# Fitting a minibinder to a winged helix-turn-helix domain

The surface this binder covers runs across the helices of its target and onto neighbouring strands and loops. It offers an exposed tryptophan, small hydrophobic patches, a proline and several charged side chains. The target is a winged helix-turn-helix domain-containing protein from a Candidatus Diapherotrites archaeon, and the 90-residue minibinder meets it mainly through its second and third helices and the loop between them.

Target sequence: MRIEAKLWEHTLYKLVLAGTLHLNEARILKCLWEHGKLDLWQASQFTGLEAIETAEACRGLHEKGVIRVTPEGYEVEAMEAVLDRLIEQTSPDKRGILPCEVQATAN

Starting binder: NFEAFIIILKFAKGDDGIEVIKQFFPQMINFMKQMLKQLLKKAKKKGYSEEELKLVKEQGEFYLERMEKEMIKFIEFFKKEKEKEEKENQ

A model of the two together, with the target as the first chain:
Amino acid sequence: MRIEAKLWEHTLYKLVLAGTLHLNEARILKCLWEHGKLDLWQASQFTGLEAIETAEACRGLHEKGVIRVTPEGYEVEAMEAVLDRLIEQTSPDKRGILPCEVQATAN
Amino acid sequence: NFEAFIIILKFAKGDDGIEVIKQFFPQMINFMKQMLKQLLKKAKKKGYSEEELKLVKEQGEFYLERMEKEMIKFIEFFKKEKEKEEKENQ
């Protein structure tokens, strides 16, 4: 499934509002989507987050099952899996704020 | 960022650019090792598991190793270019 950059960015914003993602997690996820695999220092540099803030955001994303962590860096899982897992982790009463195209994927 | 380091090289004009790099590079690497130690200390205080700490450490060490290799390549490149200029002046 291919998602337009504007829809993806809008979806990330809505997931933050729903409480599913921390703001820093959304920033890192967007950064990894745009640049591919990045190590901690690259991700910190591109986002402007401190190294500890970046590590914590990546830890949260890994716990949510949306990135892989290796000695070489961080990588986003397949987009379909990312969306499925984040929507499943969103409270049912807050899923309605997500774009329709994204909600259809989860169903 | 390696590209930012290349920009610094362009500001180090003249024949002394390589010597400036040789003097500063070990200090930069030591500083980054200290930053990695502080990051691991902070992560440990925040409850990172031993596996998580190992991955953070390995990413830091991998990054440093790559920088050392790239710096050696740059030093060798500059050395070859200087030798080429000296031959052309004979």

All structures and outcomes here are predictions, obtained by scoring computer-modelled interfaces rather than by measurement. Every edit is to the binder, and each variant is compared with the parent sequence, meaning the best design up to that point.

## The facing sides of helices 2 and 3

What happens with Met32Phe and Lys42Gln in helix 2? The variant scores above the starting design and becomes the parent sequence. Met32 has no consistent partner, whereas Phe32 rests against target Trp41. The binder's new Gln42 lies on target Ile52 just as the lysine does, without the charge. Either change could help, and the gain comes despite binder Gln59 losing a hydrogen bond to target Tyr74.

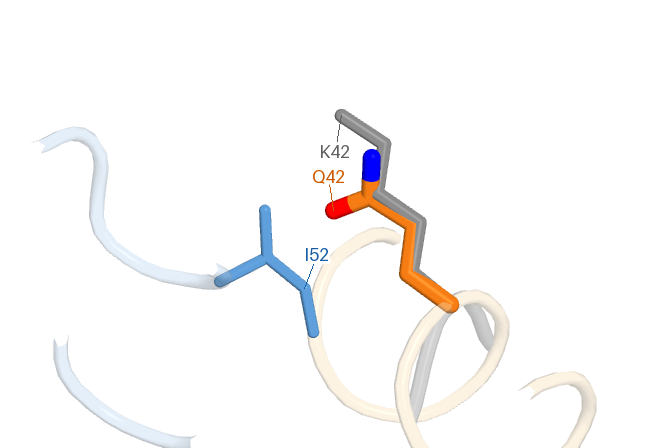
Lys42Gln beside target Ile52, with the old side chain in gray, the new one in orange and target residues in blue. In every panel, a dashed line is a polar contact in that particular model; the text follows the consensus of the predictions, so the two can differ.

How do Leu39Phe and Val56Ala fare? They score far below the parent sequence, and the model cannot place the binder reliably. In the parent, Leu39 sits against target Ala51 and Ile52, while Val56 only grazes target Trp41. A rigid ring may be too large for the leucine's niche, though trimming the valine could also matter.

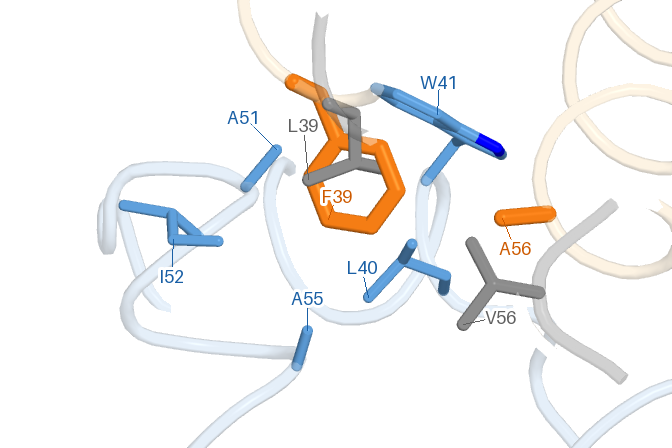
Leu39Phe and Val56Ala with target Leu40, Trp41, Ala51, Ile52 and Ala55.

What about two tyrosines in helix 3, Leu55Tyr and Phe62Tyr? This pair lands far below the parent sequence, with no trustworthy docking. Leu55 normally covers target Val69 and Thr70, and Phe62 touches target Pro71. Both edits add bulk and a hydroxyl, which these close contacts may not accommodate.

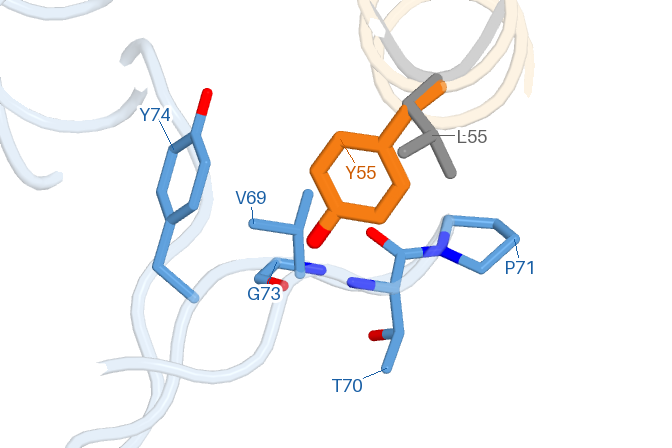
Leu55Tyr, overlaid on the parent's pose, with target Val69, Thr70, Pro71, Gly73 and Tyr74.

Where do Gln59Met and Tyr63Lys leave the design? Far below the parent sequence, and without a clear binding position. The binder's Gln59 hydrogen-bonds to the backbone of target Leu40 and Thr70 while nestling against target Pro71, Gly73 and Tyr74. Methionine has a similar reach but no amide for those bonds. Tyr63 only brushes target Asp39 here, so the glutamine looks the likelier loss.

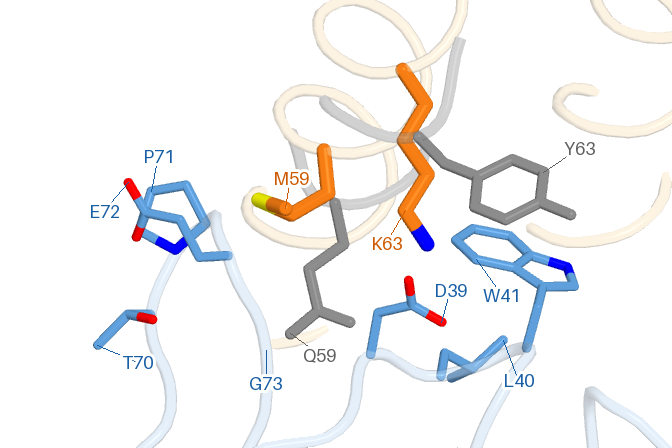
Gln59Met and Tyr63Lys, overlaid on the parent's pose, with target Asp39, Leu40, Trp41 and Thr70 through Gly73.

## Around the target's tryptophan and proline

What do Phe32Gln and Leu36Ala do in helix 2? The result scores above the parent sequence and replaces it. Gln32 keeps the contact with target Trp41, while Ala36 gives up most of the leucine's. Binder Met35 now reaches that tryptophan, Val56 meets target Leu40, and Gln59 meets target Asp39, although Gly47 loses its backbone hydrogen bond to target Arg59. Less bulk may let the helices settle differently against the surface.

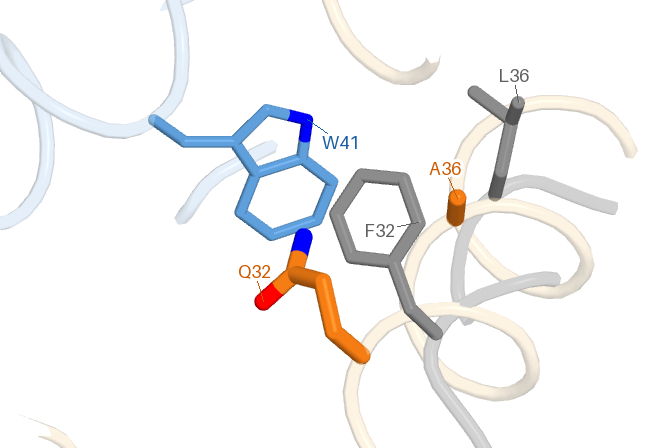
Phe32Gln and Leu36Ala beside target Trp41.

How does the design respond to Gln59Leu with Arg66Ala? It scores far below the parent sequence, and its placement becomes uncertain. Leucine cannot make the glutamine's side-chain hydrogen bonds to the target backbone. Alanine cannot reproduce Arg66's salt bridge with target Asp39 or its hydrogen bond to target Gln42. Two polar attachments in helix 3 go at once, so their effects cannot be separated.

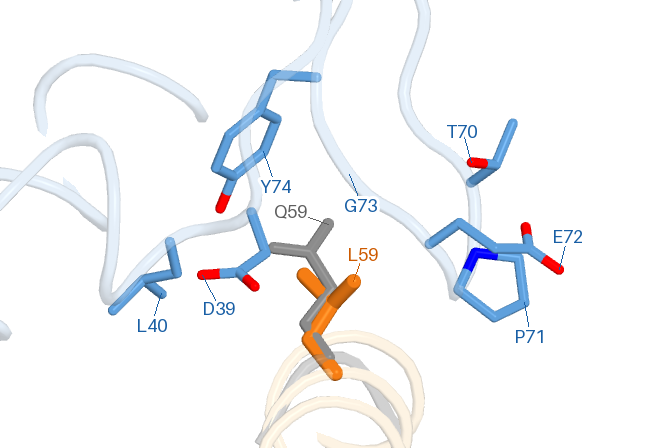
Gln59Leu, overlaid on the parent's pose, with target Asp39, Leu40 and Thr70 through Tyr74.

Do Gln32Met and Glu58Gln make a difference? The variant scores about level with the parent sequence, which is kept. Met32 takes over the contact with target Trp41, and Gln58 lies on target Pro71 as the glutamate does. Binder Gly47 regains its bond to target Arg59. Both replacements are flexible and similar in length to the originals, which fits the unchanged outcome.

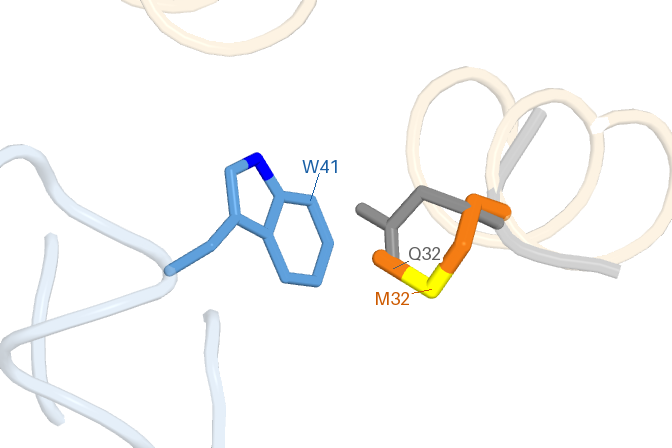
Gln32Met next to target Trp41.

What comes of Glu58Ser and Gly60Lys? Together they fall far below the parent sequence, leaving no dependable model of the complex. Serine probably lacks the reach to cover target Pro71 as Glu58 does. Gly60 lies at the very edge of contact with target Trp41, and a long, charged lysine may crowd that spot.

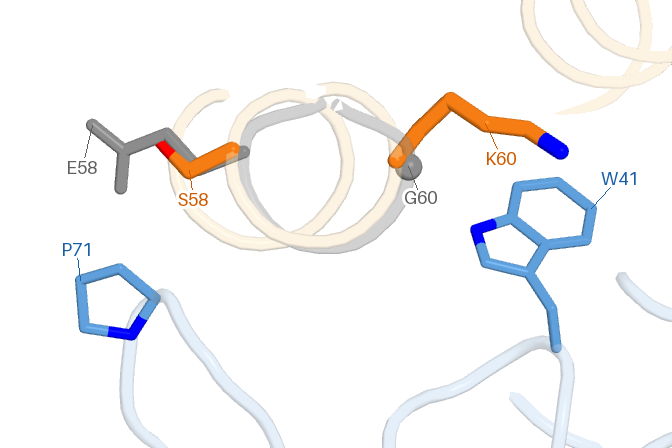
Glu58Ser and Gly60Lys with target Trp41 and Pro71.

And Gln32Ile with Ala36Tyr? This variant scores below the parent sequence. Tyr36 both presses on target Trp41 and hydrogen-bonds to it, but Ile32 makes no lasting contact. Binder Leu39 and Val56 lose target Leu40, and Tyr48 no longer rests on target Ala55. Gains for binder Gln59 and Phe62, at target Tyr74 and Pro71 respectively, apparently do not compensate. The large ring may be shifting the helices.

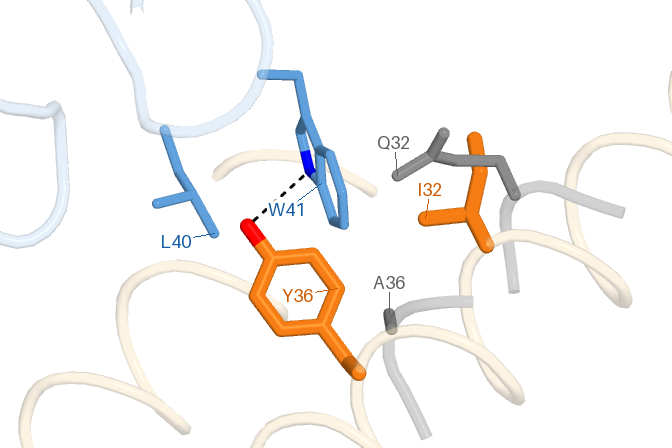
Ala36Tyr and Gln32Ile with target Leu40 and Trp41.

## Helix 3 along the target's loops

What if Glu58Gln is paired with Tyr63His? The combination scores above the parent sequence and is carried forward. Gln58 stays on target Pro71. Tyr63 spreads over target Asp39, Trp41 and Gln42 and hydrogen-bonds to target Gln45; the smaller His63 keeps the first two contacts and hydrogen-bonds to that aspartate instead.

Nearby, binder Phe62 gains target Pro71, while Arg66 lies against target Asp39 and bonds to the backbone of target Glu72. Since the earlier variant containing Glu58Gln scores level, histidine is a plausible source of the gain, but neither edit is tested alone.

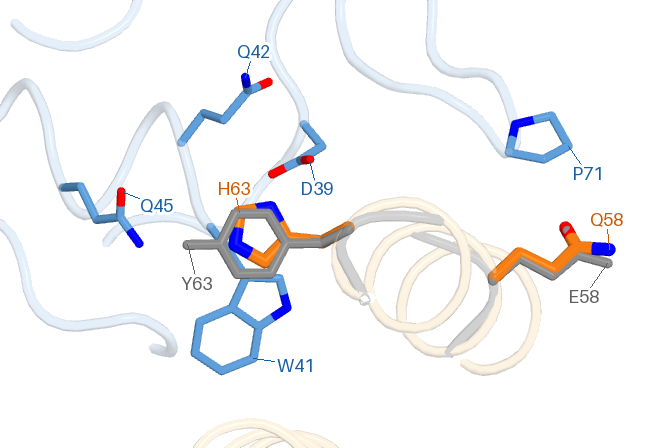
Tyr63His and Glu58Gln with target Asp39, Trp41, Gln42, Gln45 and Pro71.

How do Ala36Gln and Gln59His compare? They score far below the parent sequence, with no convincing docked arrangement. Histidine can form hydrogen bonds, but its ring may not reach the backbone of target Leu40 and Thr70 as glutamine does. Gln36 also adds bulk where alanine just skims target Trp41.

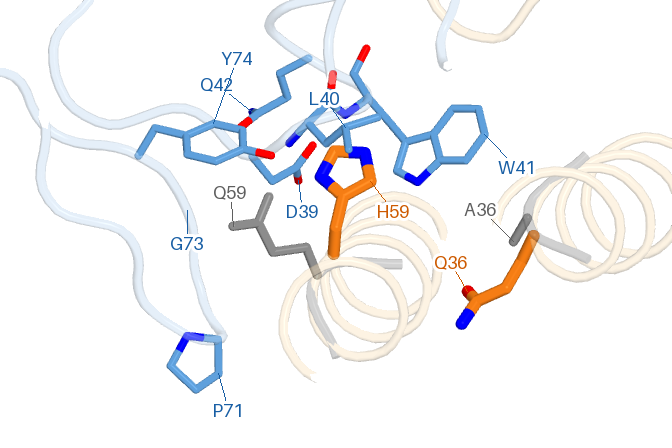
Gln59His and Ala36Gln, overlaid on the parent's pose, with target Asp39 through Gln42, Pro71, Gly73 and Tyr74.

What about Gln59His alongside Leu55His? This too ends far below the parent sequence, and the binder's position is unresolved. A polar ring replaces the leucine resting on target Thr70 and Pro71, and the glutamine's amide is again removed. The repeated pattern suggests that binder position 59 needs a particular hydrogen-bonding geometry, although it never changes on its own.

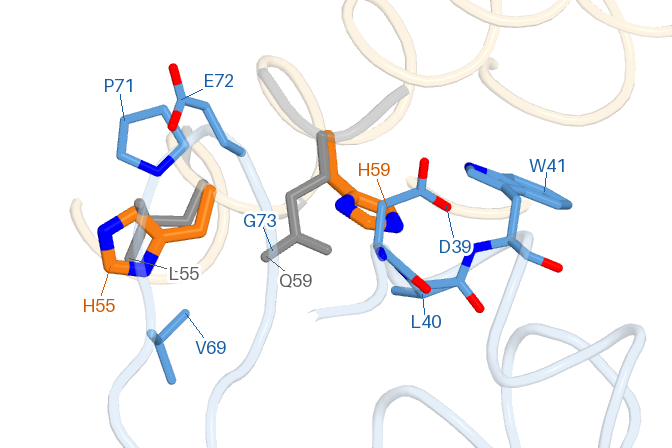
Gln59His and Leu55His, overlaid on the parent's pose, with target Asp39 through Trp41, Val69 and Pro71 through Gly73.

What follows from Glu52Phe and His63Tyr? The variant scores far below the parent sequence. Phe52 touches target Cys58, Arg59 and Val69 but forfeits the glutamate's salt bridge to that arginine. Tyr63 recovers its old contacts at the cost of the hydrogen bond to target Asp39. Binder Tyr48 and Arg66 each lose a bond to the target backbone. New packing, even with an added salt bridge from binder Lys46 to target Glu56, seems a poor trade for these polar links.

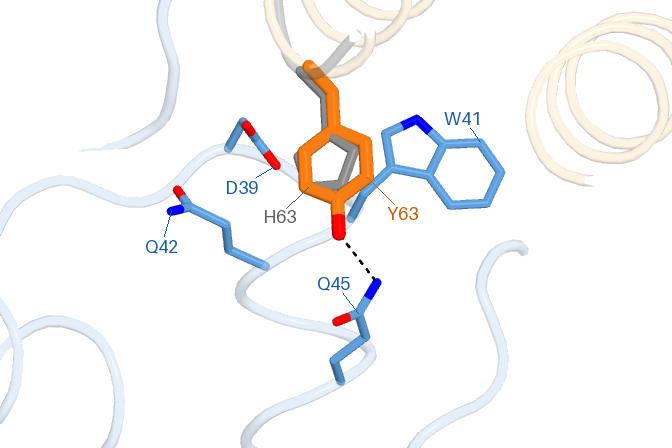
His63Tyr with target Asp39, Trp41, Gln42 and Gln45.

How do Gly60Trp and His63Ser perform? They score below the parent sequence. Ser63 preserves the hydrogen bond to target Asp39 but not the histidine's packing. Trp60 lies against target Trp41, while binder Gln32 and Met35 lose their hold on it. The new ring may simply displace existing contacts.

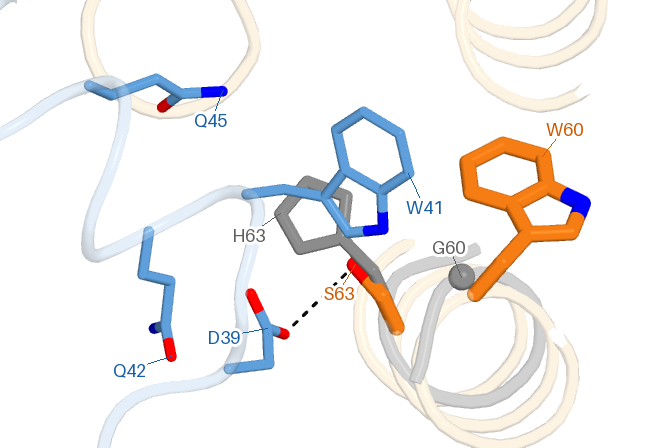
His63Ser and Gly60Trp with target Asp39, Trp41, Gln42 and Gln45.

## The rim and centre of the interface

What changes with Lys46Arg and Phe62Thr? The variant scores roughly even with the parent sequence and is not adopted. Arg46 stays on target Ile52 and forms a salt bridge with target Glu56. Thr62 remains against target Glu72 and swaps packing on target Pro71 for a bond to its backbone. Meanwhile, binder Tyr48 and Gln59 each lose a bond to the target backbone, so gains and losses may cancel.

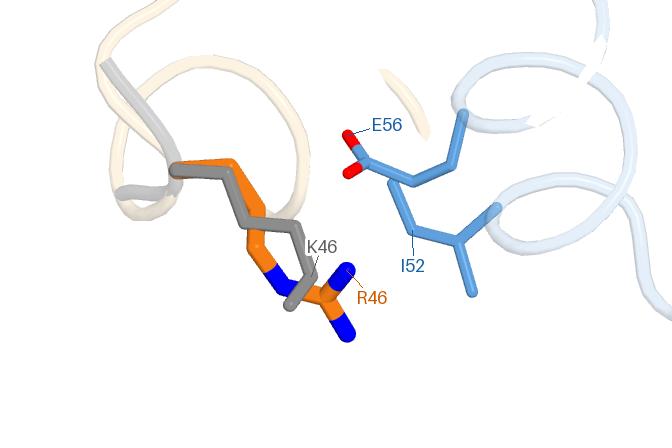
Lys46Arg with target Ile52 and Glu56.

Where does Leu39Glu with His63Tyr come out? It scores far below the parent sequence, and no reliable complex emerges. The binder's Leu39 fills a hydrophobic patch formed by target Leu40, Trp41, Ala51 and Ile52, where burying a carboxylate should be costly. Tyrosine at binder position 63 docks well in earlier parents, which points toward the glutamate as the larger problem.

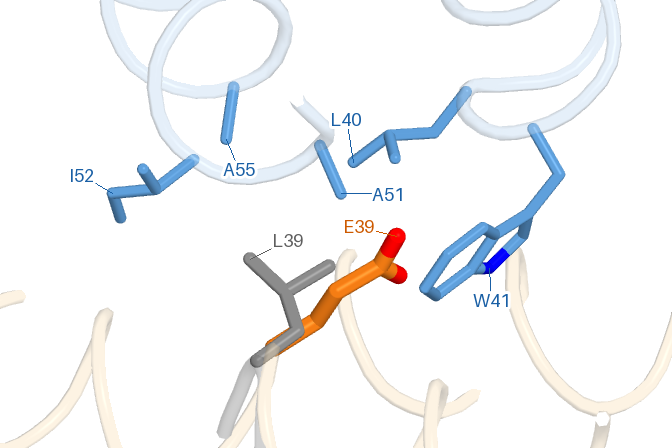
Leu39Glu, overlaid on the parent's pose, with target Leu40, Trp41, Ala51, Ile52 and Ala55.

What is the effect of Ala36Tyr and Phe62Trp? The pair scores far below the parent sequence. Tyr36 makes fuller contact with target Trp41, while Trp62 keeps target Glu72 but loses Pro71. These modest contact changes do not explain so large a drop, though both variants with Tyr36 trail their parents.

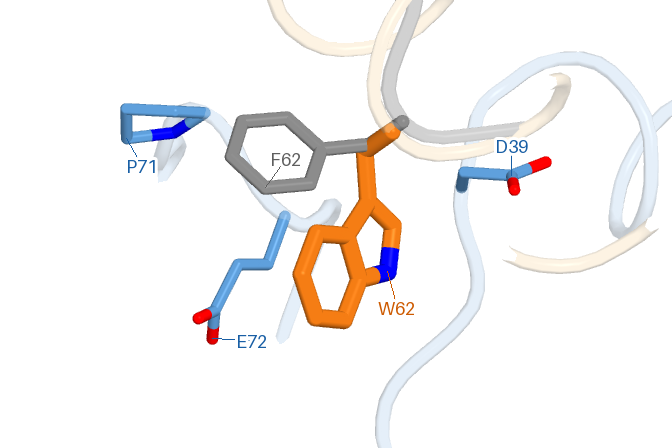
Phe62Trp with target Asp39, Pro71 and Glu72.

And what of Gly60Ile with Arg66Thr? This variant sits far below the parent sequence. Thr66 has no stable partner, giving up the arginine's salt bridge to target Asp39 and its hydrogen bonds to target Gln42 and Glu72. Ile60 meets target Trp41, but, as with Trp60, binder Gln32 and Met35 come away from it. Binder Leu55 also loses target Thr70. Crowding and the missing arginine could both contribute.

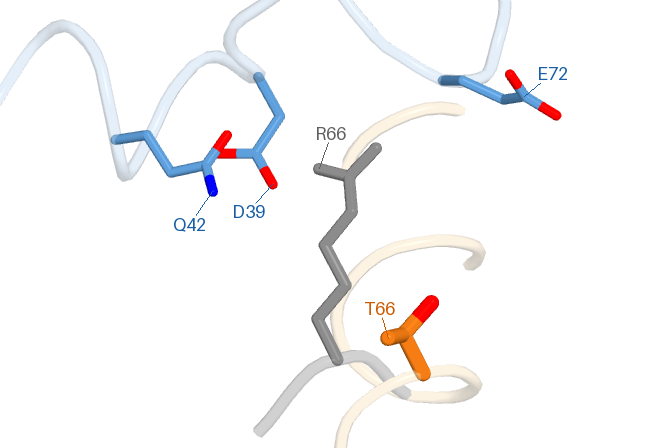
Arg66Thr with target Asp39, Gln42 and Glu72.

## The interface as a whole

The best design is the one produced by Glu58Gln and Tyr63His. It also carries Met32Gln, Leu36Ala and Lys42Gln relative to the start, scores far above that starting design, and has a confidently predicted interface.

Final binder: NFEAFIIILKFAKGDDGIEVIKQFFPQMINFQKQMAKQLLKQAKKKGYSEEELKLVKQQGEFHLERMEKEMIKFIEFFKKEKEKEEKENQ

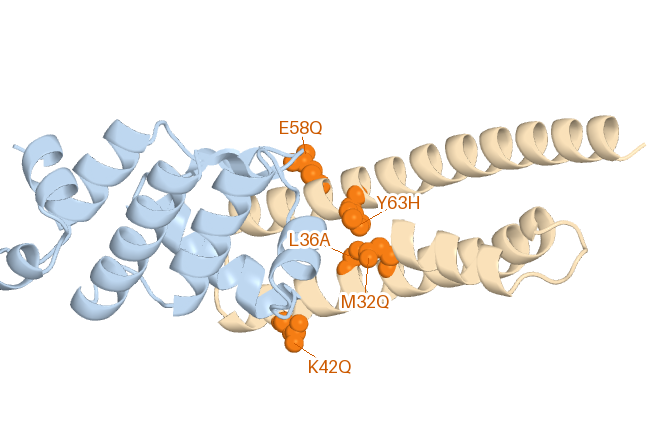
The final complex, with the target in pale blue, the binder in pale orange and side chains that differ from the start as orange spheres.

Because the edits come in pairs, the lessons for single positions are inferences. At the centre, the predictions favor a glutamine at binder position 59, bonding to the backbone of target Leu40 and Thr70. They also favor leucines at binder position 39, on the hydrophobic patch beside target Trp41, and at position 55, on target Thr70 and Pro71.

Around that centre, the preferred contacts are polar. Binder His63 and Arg66 engage target Asp39, binder Glu52 pairs with target Arg59, and binder Tyr48, never edited, bonds to the backbone of target Ala55 and Glu56. Binder positions 32, 46, 58 and 62 appear to allow some variation, such as methionine, arginine, glutamate and threonine, respectively.

Near target Trp41, the predictions favor leaving room: alanine at binder position 36 and glycine at 60, with Gln32 and Met35 resting on the ring. They argue against adding bulk at those two small positions, putting rings or charge in place of the central leucines, and trading away the glutamine's backbone bonds or the salt bridges.